Scientist: The target is a PTS EIIB type-3 domain-containing protein from Lentilactobacillus, and the binder is an antibody Fv, numbered sequentially along each chain.

Target sequence: MKKVLLICENGISSHYLVKAAQPFIELYDAHIQLNATDIDHAASYSDKDVELVLVAPQATYHDEELHLFDEDTPVETIPDEIYGWGNGEKLVKLIMEKLSPVEAA

Starting binder: VH: QVQLVQSGAEVKKPGASVKVSCKASGYTFTDYNMNWVRQAPGQGLEWMGEIWPEFGFTYYDEKFQGRVTMTRDTSISTAYMELSRLRSDDTAVYYCARFGNNPDDRSSYWGQGTTVTVSS VL: DIQMTQSPSFLSASVGDRVTITCRASQSIYKILAWYQQKPEKAPKRLIYKASSLQSGVPSRFSGSGSGTEFTLTISSLQPEDFATYYCQQYFGLTETFGQGTKLEIK

Folding the sequences together gives this model.
């Protein structure tokens, strides 16, 4: 199971998106654990083996919080169309794509 | 062995509050959501909400929004559900449950239930 | 709000019978549906998740089927210990909803 962390300024909005994603994690048999935190608590996850960090498009970027994770850990901004509409299905598809290496063409 | 052990029965008057505890053992408490479900006498099951124990995020059914507060203490692996402004129709058995909706762990566990009686 | 409607509300059957309980969702929930068994004075027990996946330790006479809005629980050969109330549960929506229950009585 791969740990994925969503970071935002307002945990309430990202919590709803994470909740909306749960049925699609189940439906697609995605082996991921998706959690959300606000920017003030991001440091508490630096030792949790996080494999992908997602940043809400409206979040204020905090270098110290984002640099607490392993240097090899990908950090991706969630597209506005996924975050703003609360599209849990597209979020899960994005996560699955980012956790799978892209083969060179 | 996974166990969810709940606090004992409560008798309350209308207008009071009740706080039910649910102590988890046998697994990493913060890895799984904790759900609260109630069942009035002779009635069906009613989902009240959930808490995400790692960070304490909660999501409540609209029916209970404003009256329910779900919390946890990760140092003792215990979840709590507090229901305020009790009415007689809040008389029910209250369950904590780990539903097992994770593709990596499908095990489902329920507490033994806590009877809350609200009477004048 | 996703409403779940079970039928029948009550069912009486004999040991060895094939029993079918149905559940209808007010909108598509894909396969994000569970079935529970509850005996008197006991907590519910999940039998099936994701519409058709059997929970570990549950006898193979229990099976589930369906997707979208219509779902069924089938007991292929009813046993005395299957006397219970059965609930479906959708867990697709932001709120989760149980059906009203089906009480199964053994003749």
């Amino acid at each position: 199971m791969k740990k994925v962390l969503l970071i935002c300024e307002n945990g309430i909005s990202s919590h709803y998106l994470v909740k909306a994603a749960q049925p699609f994690i189940e439906l697609y048999d995605a082996h991921i654990q998706l959690n959300a935190t606000d920017i003030d608590h991001a440091a508490s996850y630096s030792d949790k083996d996080v494999e992908l960090v997602l940043v809400a498009p409206q979040a204020t970027y905090h270098d110290e919080e984002l640099h607490l994770f392993d240097e090899d850990t990908p950090v991706e901004t969630i597209p506005d169309e996924i975050y703003g509409w609360g599209n849990g299905e597209k979020l899960v598809k994005l996560i699955m794509e980012k956790l799978s290496p892209v083969e060179a063409a | 062995q996974v166990q969810l052990v709940q606090s004992g029965a409560e008798v309350k008057k209308p207008g009071a509050s009740v706080k039910v505890s649910c102590k988890a053992s046998g697994y990493t408490f913060t890895d799984y959501n904790m759900n609260w479900v109630r069942q009035a006498p002779g009635q069906g099951l009613e989902w009240m909400g959930e808490i995400w124990p790692e960070f304490g995020f909660t999501y409540y059914d609209e029916k209970f929004q404003g009256r329910v507060t779900m919390t946890r203490d990760t140092s003792i692996s215990t979840a709590y559900m507090e229901l305020s402004r009790l009415r007689s129709d809040d008389t029910a058995v209250y369950y904590c449950a780990r539903f097992g909706n994770n593709p990596d762990d499908r095990s489902s566990y329920w507490g033994q239930g806590t009877t809350v009686t609200v009477s004048s | 709000d996703i409403q779940m409607t079970q039928s029948p509300s009550f069912l009486s059957a004999s040991v060895g019978d094939r029993v079918t309980i149905t559940c209808r969702a007010s909108q598509s929930i894909y396969k994000i549906l569970a079935w529970y068994q509850q005996k008197p004075e006991k907590a519910p027990k999940r039998l099936i998740y994701k519409a058709s996946s059997l929970q570990s330790g549950v006898p193979s006479r229990f099976s589930g089927s369906g997707s979208g809005t219509e779902f069924t629980l089938t007991i292929s050969s009813l046993q005395p210990e299957d006397f219970a109330t059965y609930y479906c549960q959708q867990y697709f929506g932001l709120t989760e909803t149980f059906g009203q229950g089906t009480k199964l009585e053994i003749k």

What is the site like?

Colleague: It is largely helical, mixing the target's aromatic His15, Tyr16 and Phe24 with its charged Lys19 and Glu26. All structures and binding outcomes here are computed, not measured.

Scientist: Heavy Tyr59 in CDR-H2 rests against target Tyr16. Would Y59W likely compromise the binder's hold?

Colleague: Unlikely; the predicted hold stays about the same. Tryptophan keeps that contact and reaches target Lys19, but the larger ring seems to add little. The starting design remains the baseline.

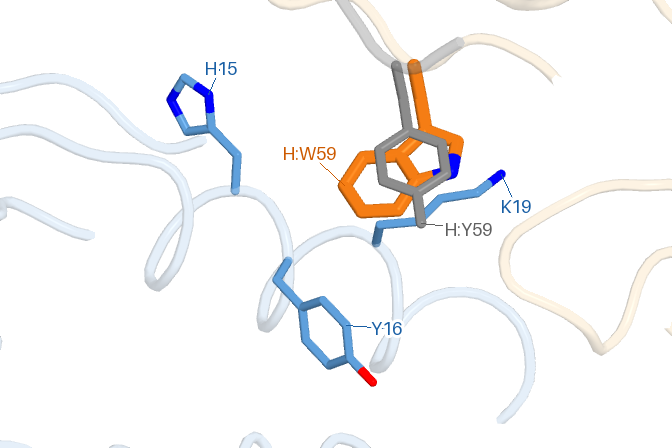
Heavy Y59W, with the old side chain gray, the new one orange, and target His15, Tyr16 and Lys19 blue. Dashes in these pictures mark polar contacts in a single prediction; the text goes by what most predictions agree on, which may be fewer bonds.

Scientist: Light Tyr30 in CDR-L1 lies against target Phe24 and Leu27. Is Y30S a better binder, worse or equivalent?

Colleague: Equivalent, as modelled. Serine makes no steady contact, and the binder sits differently, which may offset the lost ring. Tyrosine stays.

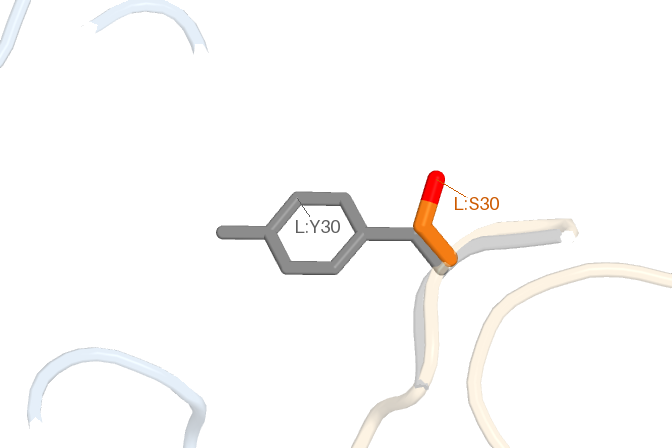
Light Y30S, with the old binder laid onto the new pose.

Scientist: Heavy Tyr32 in CDR-H1 has no lasting target contact. With Y32H, would the complex be more or less stable?

Colleague: More stable, by prediction, so this variant becomes the baseline. Histidine has no lasting contact either, leaving the gain unexplained.

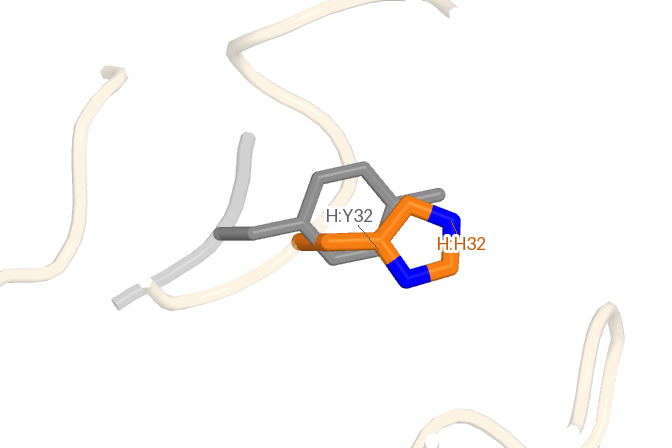
Heavy Y32H, with no target residue near enough to draw.

Scientist: In this baseline, heavy Phe57 in CDR-H2 touches target His15 and Val18. Would you estimate that F57Q strengthens, weakens or preserves binding?

Colleague: Weakens, by this estimate. Glutamine still touches His15 and hydrogen-bonds to it, but heavy Tyr59 leaves target Tyr16, and light Lys50 loses its bond to the target's Glu26 backbone. A polar contact apparently cannot make up for the ring.

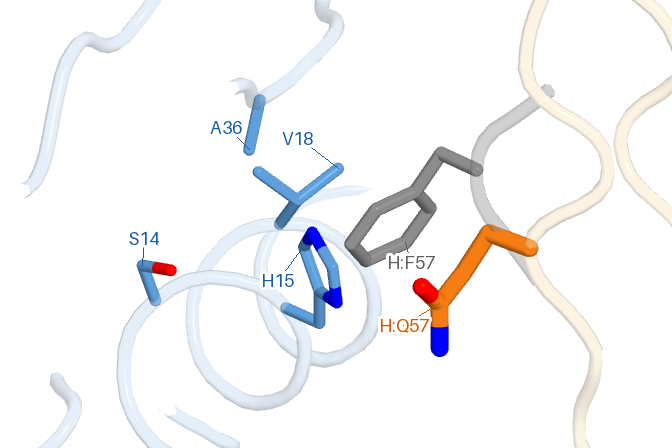
Heavy F57Q beside target Ser14, His15, Val18 and Ala36.

Scientist: Light Glu96 in CDR-L3 forms a salt bridge with target Lys19. Would you call E96Y a stronger or weaker binder?

Colleague: Neither; it is predicted to be comparable, and glutamate stays. Tyrosine hydrogen-bonds to Lys19 while packing shifts elsewhere. The charge may be dispensable, perhaps because heavy Glu50 also pairs with that lysine.

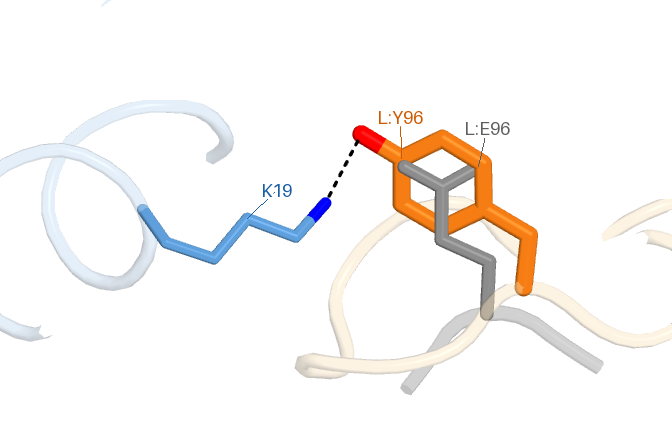
Light E96Y beside target Lys19.

Scientist: Light Leu94 in CDR-L3 sits against target Lys19 and Ala20. True or false: L94Y and the baseline bind about equally?

Colleague: False; the variant is predicted to bind worse. Tyrosine keeps both contacts and adds target Tyr16, so lost contacts are not the explanation. Its rigid, polar-tipped ring may fit less comfortably than leucine.

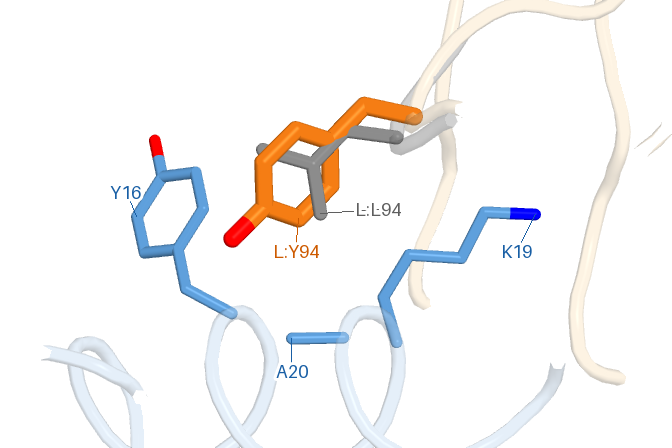
Light L94Y beside target Tyr16, Lys19 and Ala20.

Scientist: Back to heavy Phe57, against target His15 and Val18. Would F57S likely compromise the hold?

Colleague: Yes, the predictions suggest so. Serine touches and hydrogen-bonds to His15, while heavy Tyr59 again loses target Tyr16, though light Leu94 picks it up. The phenyl ring may help position its neighbours as well as cover the target.

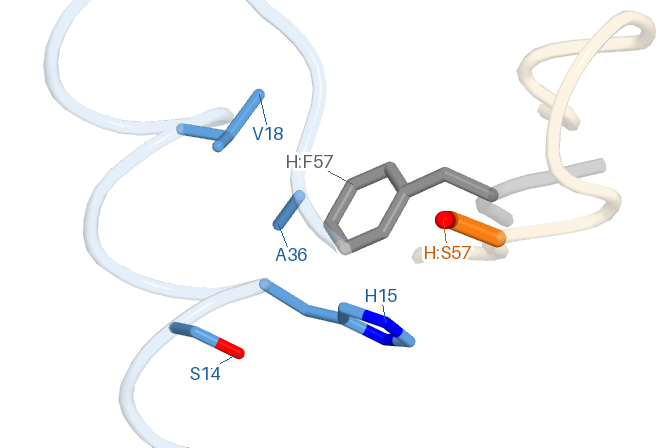
Heavy F57S beside target Ser14, His15, Val18 and Ala36.

Scientist: Take light Leu94 again, on target Lys19 and Ala20. How does L94Q rate: better, worse or equivalent?

Colleague: Far worse in the predictions, with no reliable placement of the binder from which to read contacts. Together with the tyrosine variant, this suggests a preference for a compact, nonpolar side chain beside the alanine and the lysine's hydrocarbon stem.

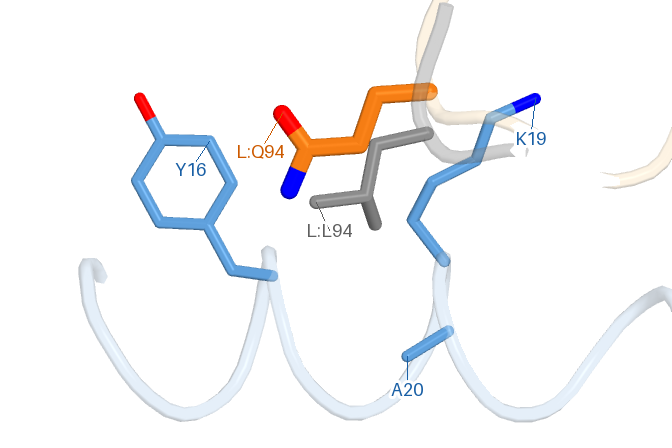
Light L94Q with target Tyr16, Lys19 and Ala20.

Scientist: Heavy Asn33 in CDR-H1 makes no consistent target contact. Would N33A leave the complex more or less stable?

Colleague: About equally stable, as computed. Alanine makes none either, although heavy Glu54 gains contact with target Tyr45. The amide seems to contribute little, and the baseline stands.

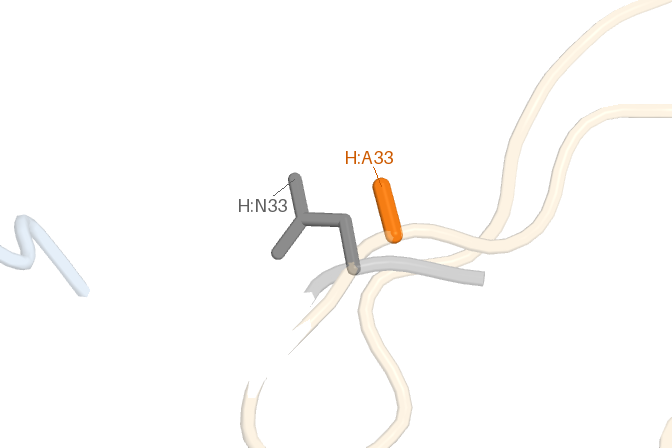
Heavy N33A, with no target residue near enough to draw.

Scientist: Heavy Asp31 in CDR-H1 only grazes target Gln33. What is your best estimate for D31G: does it strengthen, weaken or preserve binding?

Colleague: It weakens predicted binding. Glycine has no steady contact, but so small a loss explains little. Extra loop flexibility or the missing negative charge might be responsible.

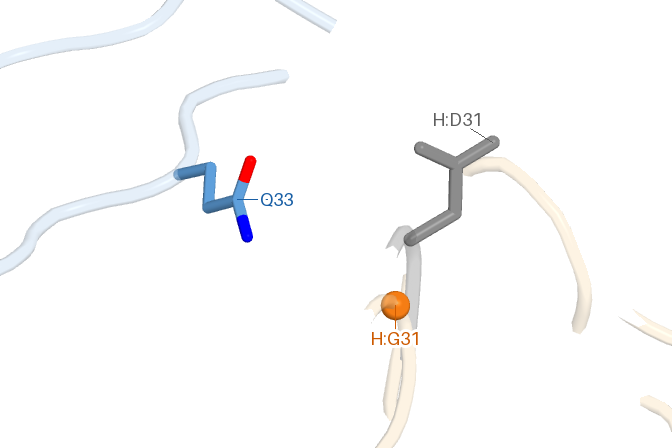
Heavy D31G beside target Gln33.

Scientist: Heavy Asp104 in CDR-H3 nestles against target Met1 and His31, hydrogen-bonding to His31 and the Met1 backbone. Would D104H make a stronger or weaker binder?

Colleague: Much weaker, by prediction. Histidine touches only Met1, and both hydrogen bonds disappear. The small carboxylate probably accepts them in a geometry the bulkier ring cannot match.

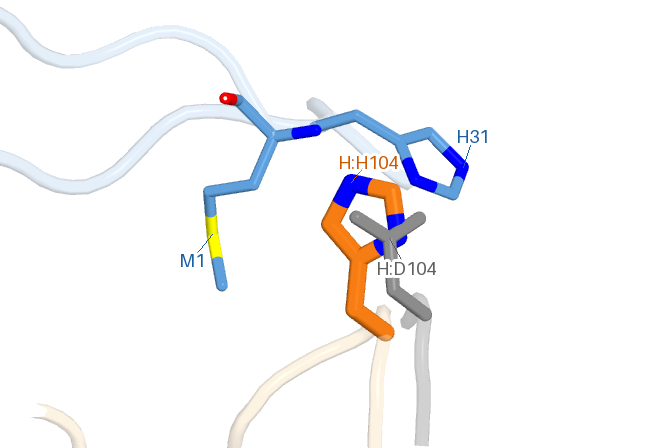
Heavy D104H beside target Met1 and His31.

Scientist: Heavy Phe55 in CDR-H2 leans on target Asn35 and Tyr45, with a backbone hydrogen bond to the latter. Suppose I claim F55D and the baseline bind about equally. True or false?

Colleague: False; the variant is predicted to bind better and becomes the baseline, keeping Y32H. Aspartate hydrogen-bonds to target His15. Heavy Trp52 also gains His15, and heavy Phe57 gains target Ile12 and Tyr16. In exchange, Trp52 leaves target Gln22 and light Glu96 loses its salt bridge. The benefit may come from the loop settling around His15.

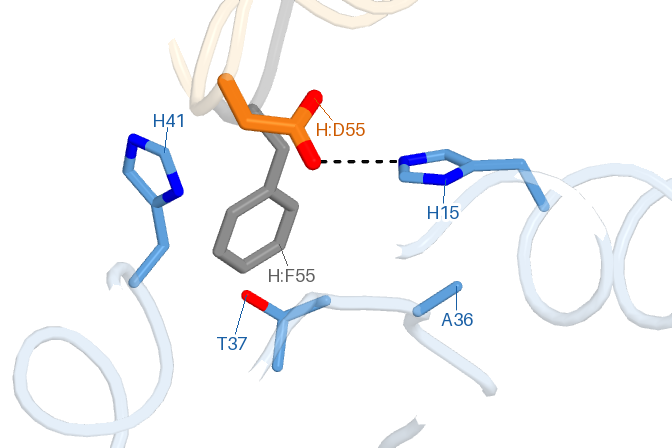
Heavy F55D near target His15, Ala36, Thr37 and His41, with the old binder laid onto the new pose.

Scientist: Heavy Asn102 in CDR-H3 just brushes target Ile25 and Glu26. Is N102R likely to compromise the hold?

Colleague: Yes, severely, according to the predictions. No dependable binding arrangement emerges, so the cause is uncertain. There may be too little room for a long, charged arginine.

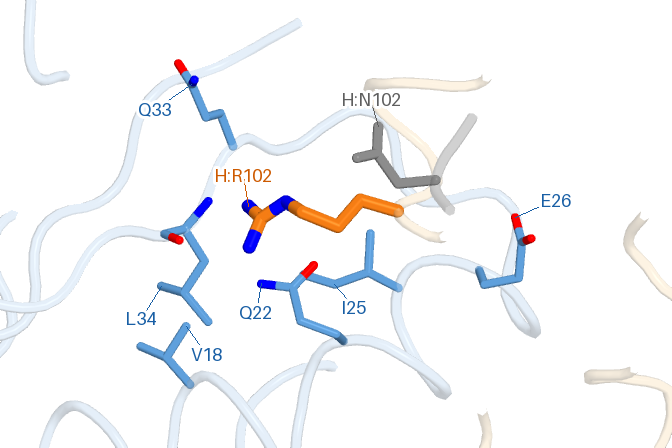
Heavy N102R laid onto the earlier design's pose, near target residues including Gln22, Ile25 and Glu26.

Scientist: Heavy Phe57 now contacts target Ile12, His15 and Tyr16. How would you evaluate F57L: better, worse or equivalent?

Colleague: A worse binder, as modelled. Leucine retains only His15. Heavy Asp55 switches from target His15 to Asn35, and heavy Trp52 loses target His15 and Lys19, although the heavy Thr58 backbone gains a bond to His15. Since glutamine and serine also fall short, the position seems to need a broad aromatic face, beyond being nonpolar.

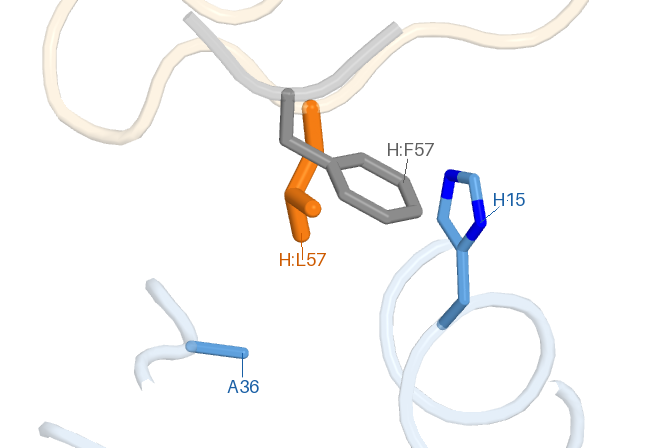
Heavy F57L near target His15 and Ala36, with the old binder laid onto the new pose.

Scientist: Return to heavy Asn102, lightly touching target Ile25 and Glu26. Would N102S make the complex more or less stable?

Colleague: About equally stable, by prediction, so asparagine stays. Serine skims Glu26, and light Lys50 gains contact with target Leu27. That fits a position that tolerates small polar residues but has limited space.

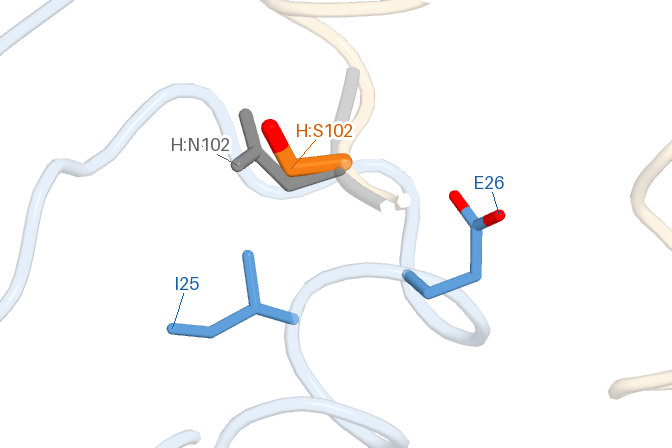
Heavy N102S beside target Ile25 and Glu26.

Scientist: Which variant ranks highest overall?

Colleague: The one carrying the heavy replacements Y32H and F55D. Its predicted binding is far better than the starting design's, with moderate confidence in the modelled interface.

Its sequence is: VH: QVQLVQSGAEVKKPGASVKVSCKASGYTFTDHNMNWVRQAPGQGLEWMGEIWPEDGFTYYDEKFQGRVTMTRDTSISTAYMELSRLRSDDTAVYYCARFGNNPDDRSSYWGQGTTVTVSS VL: DIQMTQSPSFLSASVGDRVTITCRASQSIYKILAWYQQKPEKAPKRLIYKASSLQSGVPSRFSGSGSGTEFTLTISSLQPEDFATYYCQQYFGLTETFGQGTKLEIK

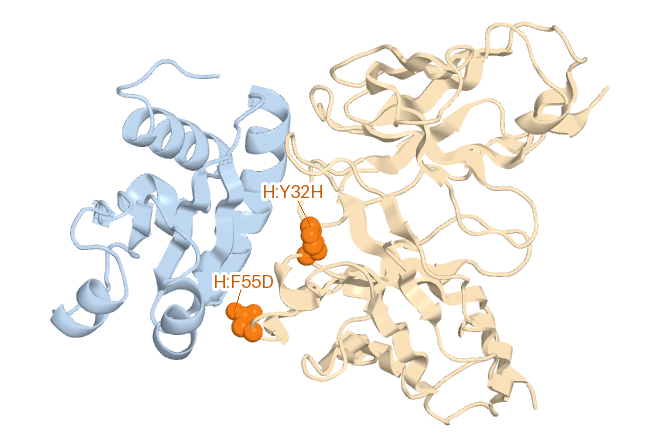
The whole final complex, with the target pale blue, the binder pale orange, and the side chains changed by heavy Y32H and F55D as orange spheres.

Scientist: So what does this target want from a binder?

Colleague: The predictions favor aromatic and polar groups working together around target His15: a phenyl ring at heavy 57, tryptophan at heavy 52 and a hydrogen-bonding aspartate at heavy 55. They also favor aspartate at heavy 104 for target Met1 and His31, and nonpolar leucine at light 94 against target Lys19. Histidine is preferred at heavy 32 for unclear reasons, and aspartate at heavy 31, which pairs with target Lys48 in the final model.

That model also pairs heavy Glu50 with target Lys19, places heavy Arg106 and light Tyr91 on target Glu26, and lays light Phe92 over target Pro23 and Phe24, though no variant tests those positions. Heavy 33 and 59 and light 30 and 96 each tolerate the replacement tried.

The predictions argue against polar or aliphatic substitutes for the ring at heavy 57, tyrosine or glutamine at light 94, glycine at heavy 31 and histidine at heavy 104. They also favor keeping heavy 102 small, since a residue that hardly touches the target may still have no room to grow.